An exposed patch of beta strands is a demanding place to bind. On urease subunit beta, this site mixes charged, polar and aliphatic side chains with open backbone, so a partner must cover the greasy parts while replacing the hydrogen bonds that polar groups make with water. The partner here is a nanobody, and each chain is numbered sequentially, not by an antibody scheme.

Target sequence: MIPGEIFYGSGDIEMNAAALSRLQMRIINAGDRPVQVGSHVHLPQANRALSFDRATAHGYRLDIPAATAVRFEPGIPQIVGLVPLGGRREVPGLTLNPPGRLDR

Starting nanobody: EVKLVESGGGLVQPGGSLRLSCAASGFTVSRYVVGWYRQTPGKQRDLVADIALVNDKYYGDSVKGRFTISRDNTKNTVYLQMNSLKPEDTAVYYCARADVIRGREGYYWGQGTQVTVSS

Here is the predicted structure of the unmutated complex.
């Protein structure tokens, strides 16, 4: 394996480096005003009113399109996806095929 | 392919216990928020409990203290231990993983398992 290269293996999406580095986390805005977090923000540095495991989020950003943001309303928890800050390629063509996607 | 398979539902008397299992494939349960939802006919699915990284657990108010969510990372399985069951706990219970990749909202759902609490 060449250092810095993406692992080859079209059939092992859950095994490639990008998929293995993804995390999900619950964030709640414990403040009294809405908070927005942009796509580029190093997540542990986000507004202190947001409650989440900042140690585990070290080195991560929100898994959202560039130049977009997530709005956290007071008191409402949100599940967010995290990806490593910089350096990593996203796995192209990830296909969702859920048997039980019944809403939204 | 993401897949979630529930088991452990059944008929139980009030005050009884059941343990639901959700076997997952296509992803690692310890890296995602995986939870249990329940639905009665004509109503939307309600979040019962979920579990996230570092054992961050959430319980709905109506089940707090009676239900316990856990996971076994070696089996890639999430459990719901349901104690002190009441008739109002009767529902189809679904295992789900959040689908929030690239800012999209939604869930991957299992097929559901029926829990019936009745005399």

All structures and binding changes described here are computational predictions, not observations.

At the outset, the binder's CDR1 lies along target L20 to Q24, its CDR2 aspartates D50 and D56 pair with target R26, and its CDR3 residue V100 rests on target Q24, I79 and V80. Each mutant is compared with the parent, the best design so far, and its substitutions are carried forward only if it becomes the new parent.

The first mutant, D56S/V100I, ranks far lower than the starting design. No reliable pose emerges, so its contacts cannot be read. Serine cannot reproduce the salt bridge from binder D56 to target R26, which may matter in this parent, but the two substitutions are not separated.

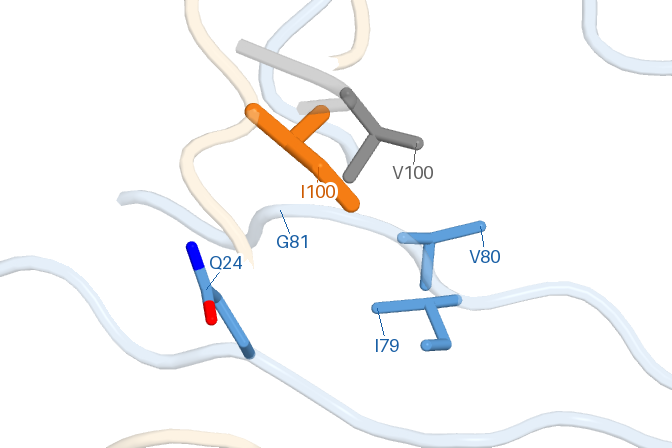
V100I beside target Q24, I79, V80 and G81, with the old side chain gray, the new one orange and target residues blue. In every panel, a dashed line is a polar contact in that particular model; the text follows the consensus of the predictions, so the two can differ.

With L53G/V100I, predicted affinity increases slightly, making this the parent. Glycine gives up the CDR2 contact with target L23, while the longer isoleucine leaves target Q24 and spans I79, V80 and G81 in a shifted pose. Either better coverage of that strand or a more flexible CDR2 could account for the gain.

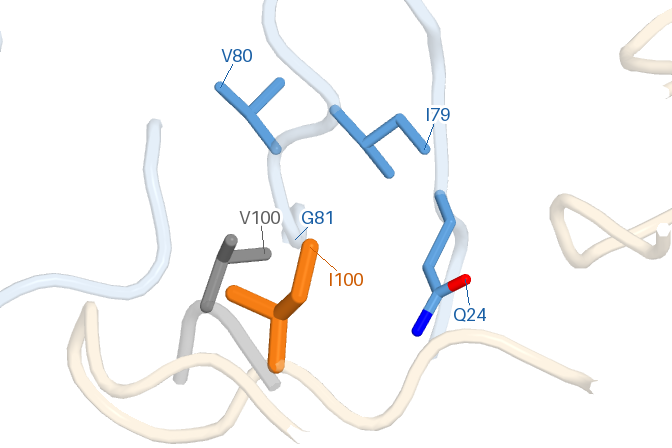
V100I with target Q24 and I79 to G81.

G106S, in CDR3, has a negative predicted effect. Neither residue holds a steady contact, but the pose moves and the backbone of binder V33 loses its hydrogen bond to target Q24. Other contacts form, so the cause is unclear; glycine may permit a loop shape that serine disfavors.

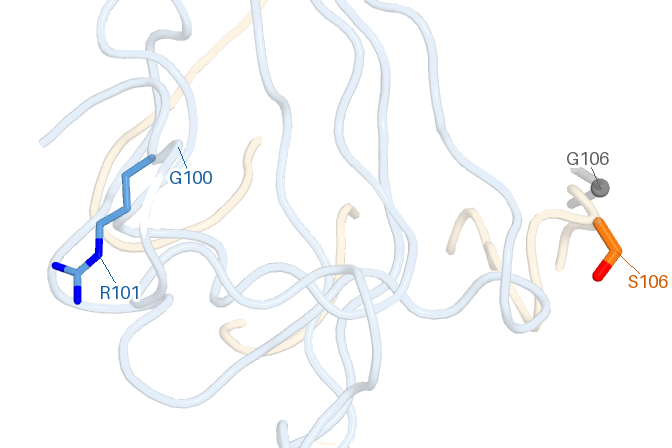
G106S with target G100 and R101.

A98L leaves predicted affinity about the same. The CDR3 leucine keeps the backbone hydrogen bond to target Q24 and reaches I79, but binder V33 loses its hold on target Q24 and M25. The extra bulk seems to trade one contact for another.

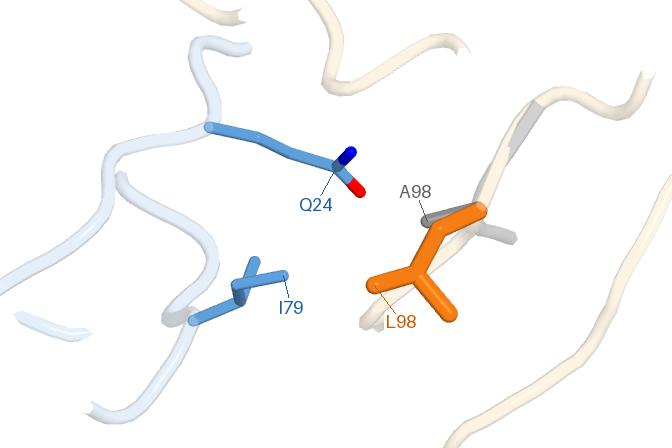
A98L near target Q24 and I79, with the old binder laid onto the new pose.

By the model, R104V is less likely to bind. The CDR3 arginine has no steady partner, whereas valine settles against target E5 and I6, and binder framework residues Y37 and R45 meet target M1. These contacts come with a shifted pose, which may fit the main site less well.

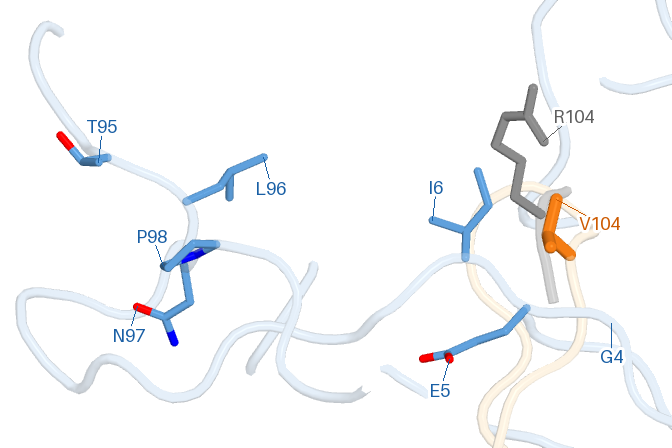
R104V with target G4 to I6 and T95 to P98.

I100N/R104Y ranks about level with the parent. Asparagine gives up target I79 but hydrogen-bonds to Q24 and still covers V80 and G81, while tyrosine finds no lasting partner. Binder R102 and G103 lose their backbone pairing with target D63, so gains and losses may cancel.

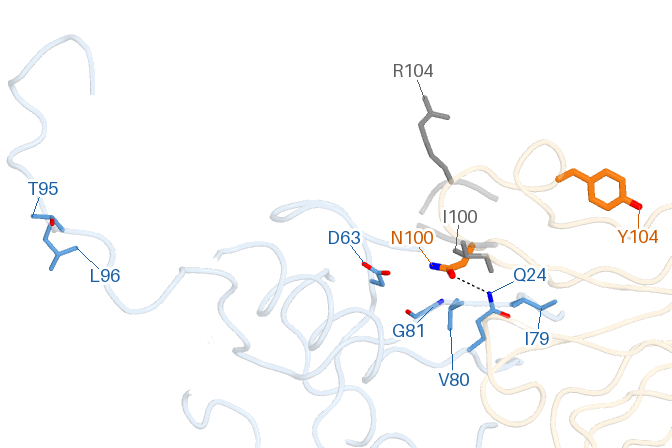
I100N/R104Y with target Q24, D63, I79 to G81, T95 and L96.

Predicted affinity increases with V33L/A52V, which becomes the parent. In CDR2, alanine makes no steady contact, but valine lies across target Q24, M25 and R26. In CDR1, leucine keeps the backbone bond to target Q24 and the contact with I79, while ceding the packing against Q24 and M25. The larger pair plausibly fills the space over these strands better, though neither can be credited alone.

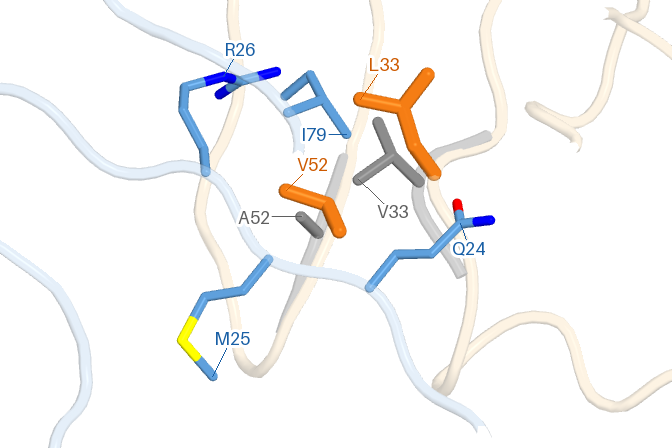
V33L/A52V against target Q24, M25, R26 and I79.

I101V ranks higher and is carried forward. The CDR3 isoleucine leans on target R22, whereas valine only grazes R22 and D63. Direct contacts do not explain the gain; removing a methylene group may let the loop settle more comfortably.

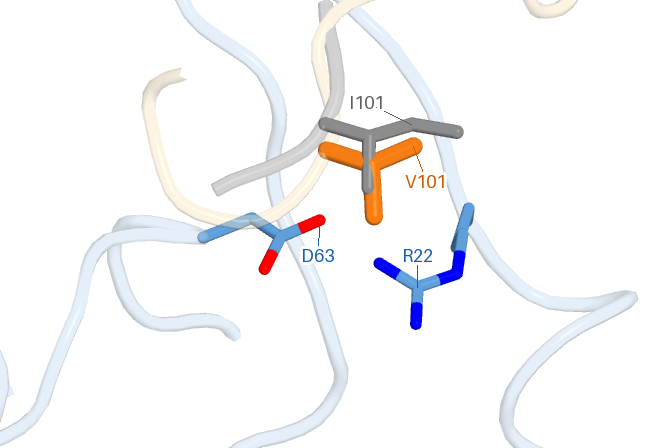
I101V with target R22 and D63.

The predicted effect of I100T is roughly neutral. Threonine retains target V80, loses I79 and G81, and adds a hydrogen bond to Q24. As with asparagine, a polar bond appears to make up for lost nonpolar contact.

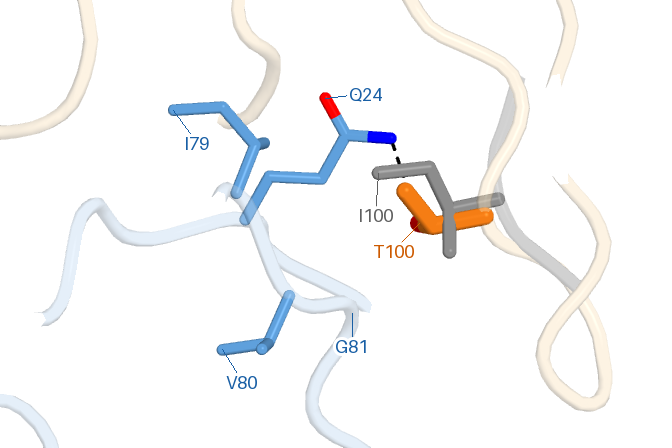
I100T beside target Q24 and I79 to G81.

For A98N/I100K, predicted affinity decreases sharply. Asparagine preserves the backbone bond to target Q24, and lysine touches I79 and V80 but not G81. The pose shifts, bringing the binder's N-terminus to target S10 through D12, and binder R102 loses a bond to target D63. A charge on the nonpolar patch is a plausible cost, although asparagine may contribute.

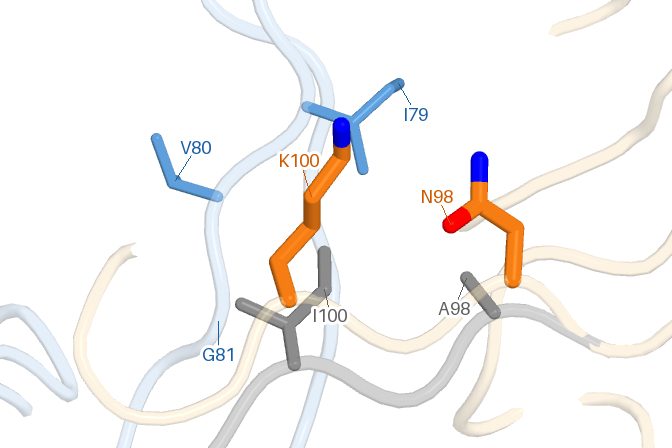
A98N/I100K near target I79 to G81, with the old binder laid onto the new pose.

The reversion I100V ranks lower. Valine still meets target I79 and V80 but misses G81, and binder R102 and G103 lose their backbone bonds to target D63. This single substitution isolates a preference for isoleucine, whose extra carbon may help position the rest of CDR3.

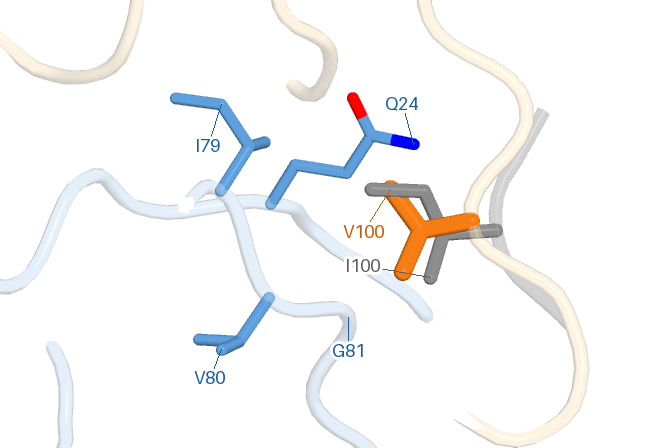
I100V with target Q24 and I79 to G81.

Y58N/V101T makes binding less likely, by the model. Both positions stay peripheral, with binder residue 58 brushing target R26 and residue 101 near target R22 and D63. Yet binder I100 slips off target G81, and binder R102 releases target D63, suggesting an indirect cost through the placement of CDR3.

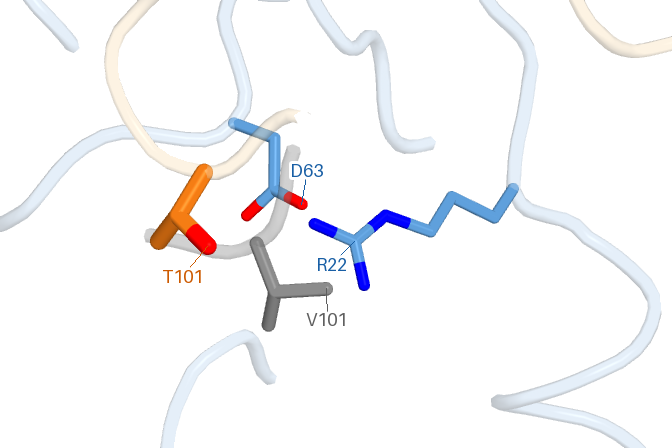
V101T with target R22 and D63.

K57T/Y58D brings no appreciable change in predicted affinity. An aspartate near target R26 could in principle form a salt bridge, but both CDR2 positions only skim that arginine, before and after. Complementary charge probably needs closer contact to count.

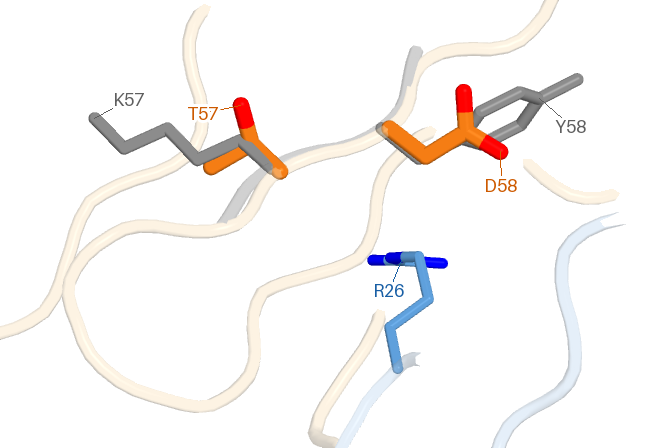
K57T/Y58D near target R26, with the old binder laid onto the new pose.

The predicted effect of R31V/V101W is strongly negative. Binder R31 hydrogen-bonds to target Y60 and to the backbone of S21 and R22, where a helix ends. Valine cannot donate these bonds, keeping only the contact with target L23 and the backbone pairing with Q24. Tryptophan reaches target G4, I6 and R22 as the pose shifts, so lost polar bonds and added bulk are both suspects.

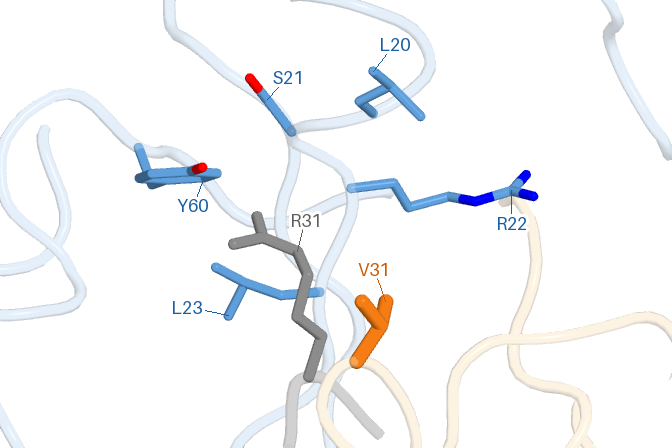
R31V with target L20 to L23 and Y60.

Y32T/D56A is far less likely to bind, by the model. In the parent, binder Y32 rests on target Q24 and binder D56 pairs with target R26. Shrinking both plausibly weakens CDR1 and CDR2 together, but there is no trustworthy pose to confirm it.

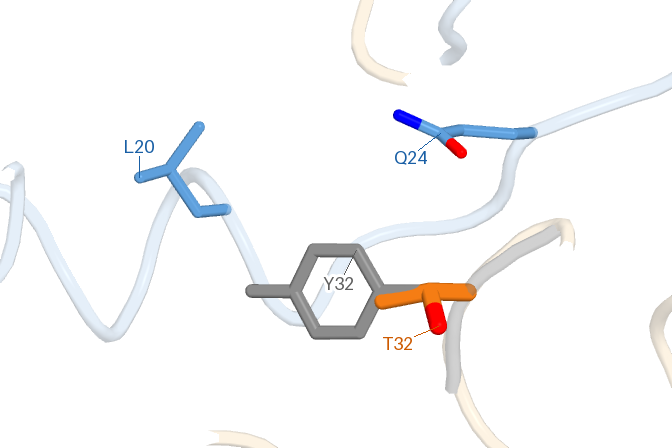
Y32T near target L20 and Q24, with the old binder laid onto the new pose.

With R31L/R102I, predicted affinity decreases. Leucine lies against target A18, A19 and L23 but forfeits the arginine's side-chain hydrogen bonds. Isoleucine moves to target P65 and T95, and CDR3 loses its backbone pairing with target D63. The new greasy contacts apparently do not repay the polar ones.

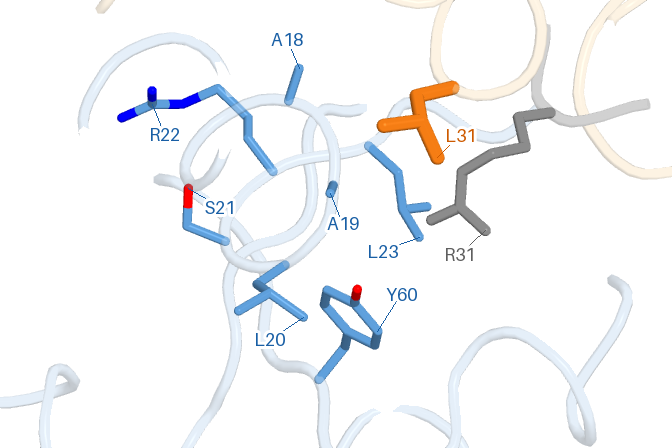
R31L with target A18 to L23 and Y60.

R31Y/V52T ranks far lower and yields no dependable pose. Tyrosine lacks arginine's charge and spread of donors, while threonine puts a hydroxyl where valine covers target Q24 and R26. Either change could be responsible.

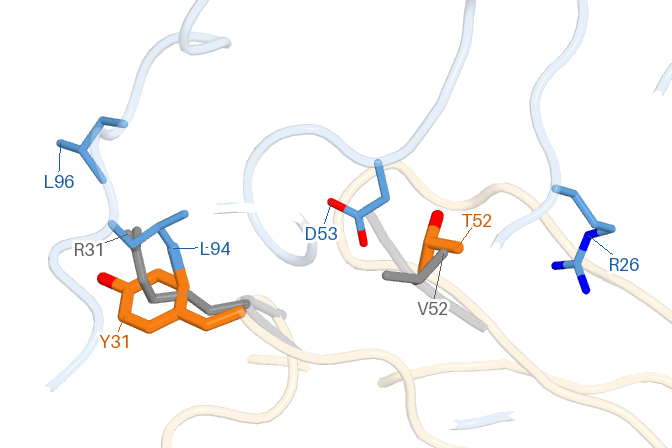
R31Y/V52T with target R26, D53, L94 and L96, the old binder laid onto the new pose.

I100V/E105Q has a negative predicted effect. Binder residue 105 scarcely reaches target I79 in either form. Valine touches target I79, V80 and G81 this time, so missing G81 cannot be a general explanation. As with I100V alone, binder R102 loses a bond to target D63, again hinting at loop placement.

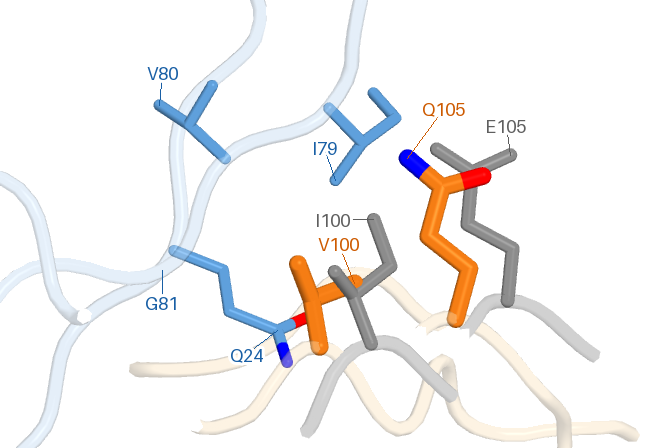
I100V/E105Q with target Q24 and I79 to G81.

For D56S/E105Y, predicted affinity increases slightly, and both substitutions are kept. Serine replaces the salt bridge to target R26 with side-chain and backbone hydrogen bonds, while binder D50 still supplies a countercharge. Tyrosine lies on target I79 and hydrogen-bonds to its backbone. D56S also appears in the poorly ranked first mutant, so its surroundings seem to matter, and it may be merely tolerated here.

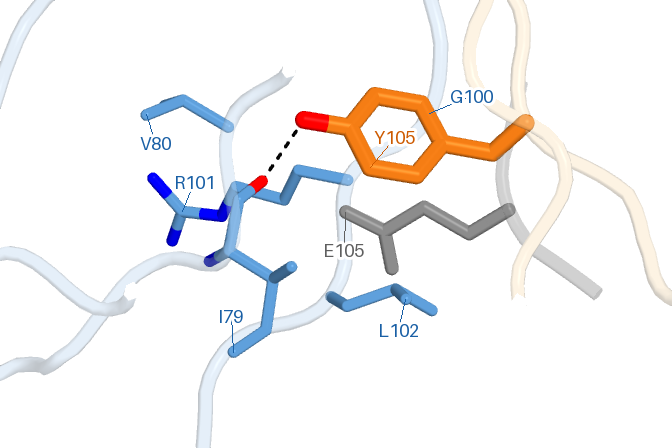
E105Y with target I79, V80 and G100 to L102.

This mutant is the best design overall. It carries V33L/A52V/L53G/D56S/V100I/I101V/E105Y and ranks far higher than the start, with an interface predicted at moderate confidence.

Final nanobody: EVKLVESGGGLVQPGGSLRLSCAASGFTVSRYLVGWYRQTPGKQRDLVADIVGVNSKYYGDSVKGRFTISRDNTKNTVYLQMNSLKPEDTAVYYCARADIVRGRYGYYWGQGTQVTVSS

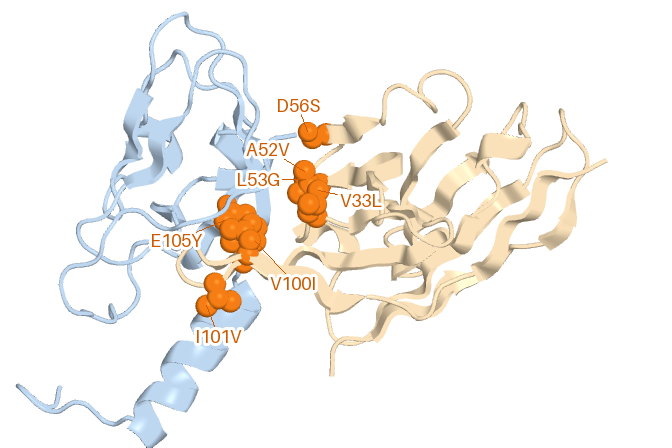
The final complex, with the target pale blue, the binder pale orange and side chains that differ from the start as orange spheres.

The predictions favor a binder that combines polar anchors with close-fitting aliphatic side chains. Arginine at binder position 31 serves the target's S21 and R22 backbone and Y60; every mutant replacing it ranks lower, though each carries a second substitution. Target R26 is met by binder D50 and a hydrogen-bond acceptor at 56, either aspartate or, in the final setting, serine. Binder Y32, L33, V52 and I100 cover the target strands at Q24 to R26 and I79 to G81, with binder Y105 adding a ring and a hydrogen bond at target I79.

In CDR3, the model prefers valine to isoleucine at 101 and isoleucine to valine at 100, where a small polar residue bonding to target Q24 is also tolerated. It generally favors keeping the backbone of binder R102 and G103 against target D63. The predictions caution against lysine at 100, tryptophan at 101 and trimming binder Y32 and D56 together, all on evidence from paired substitutions, and against gaining peripheral contacts at the expense of these central ones.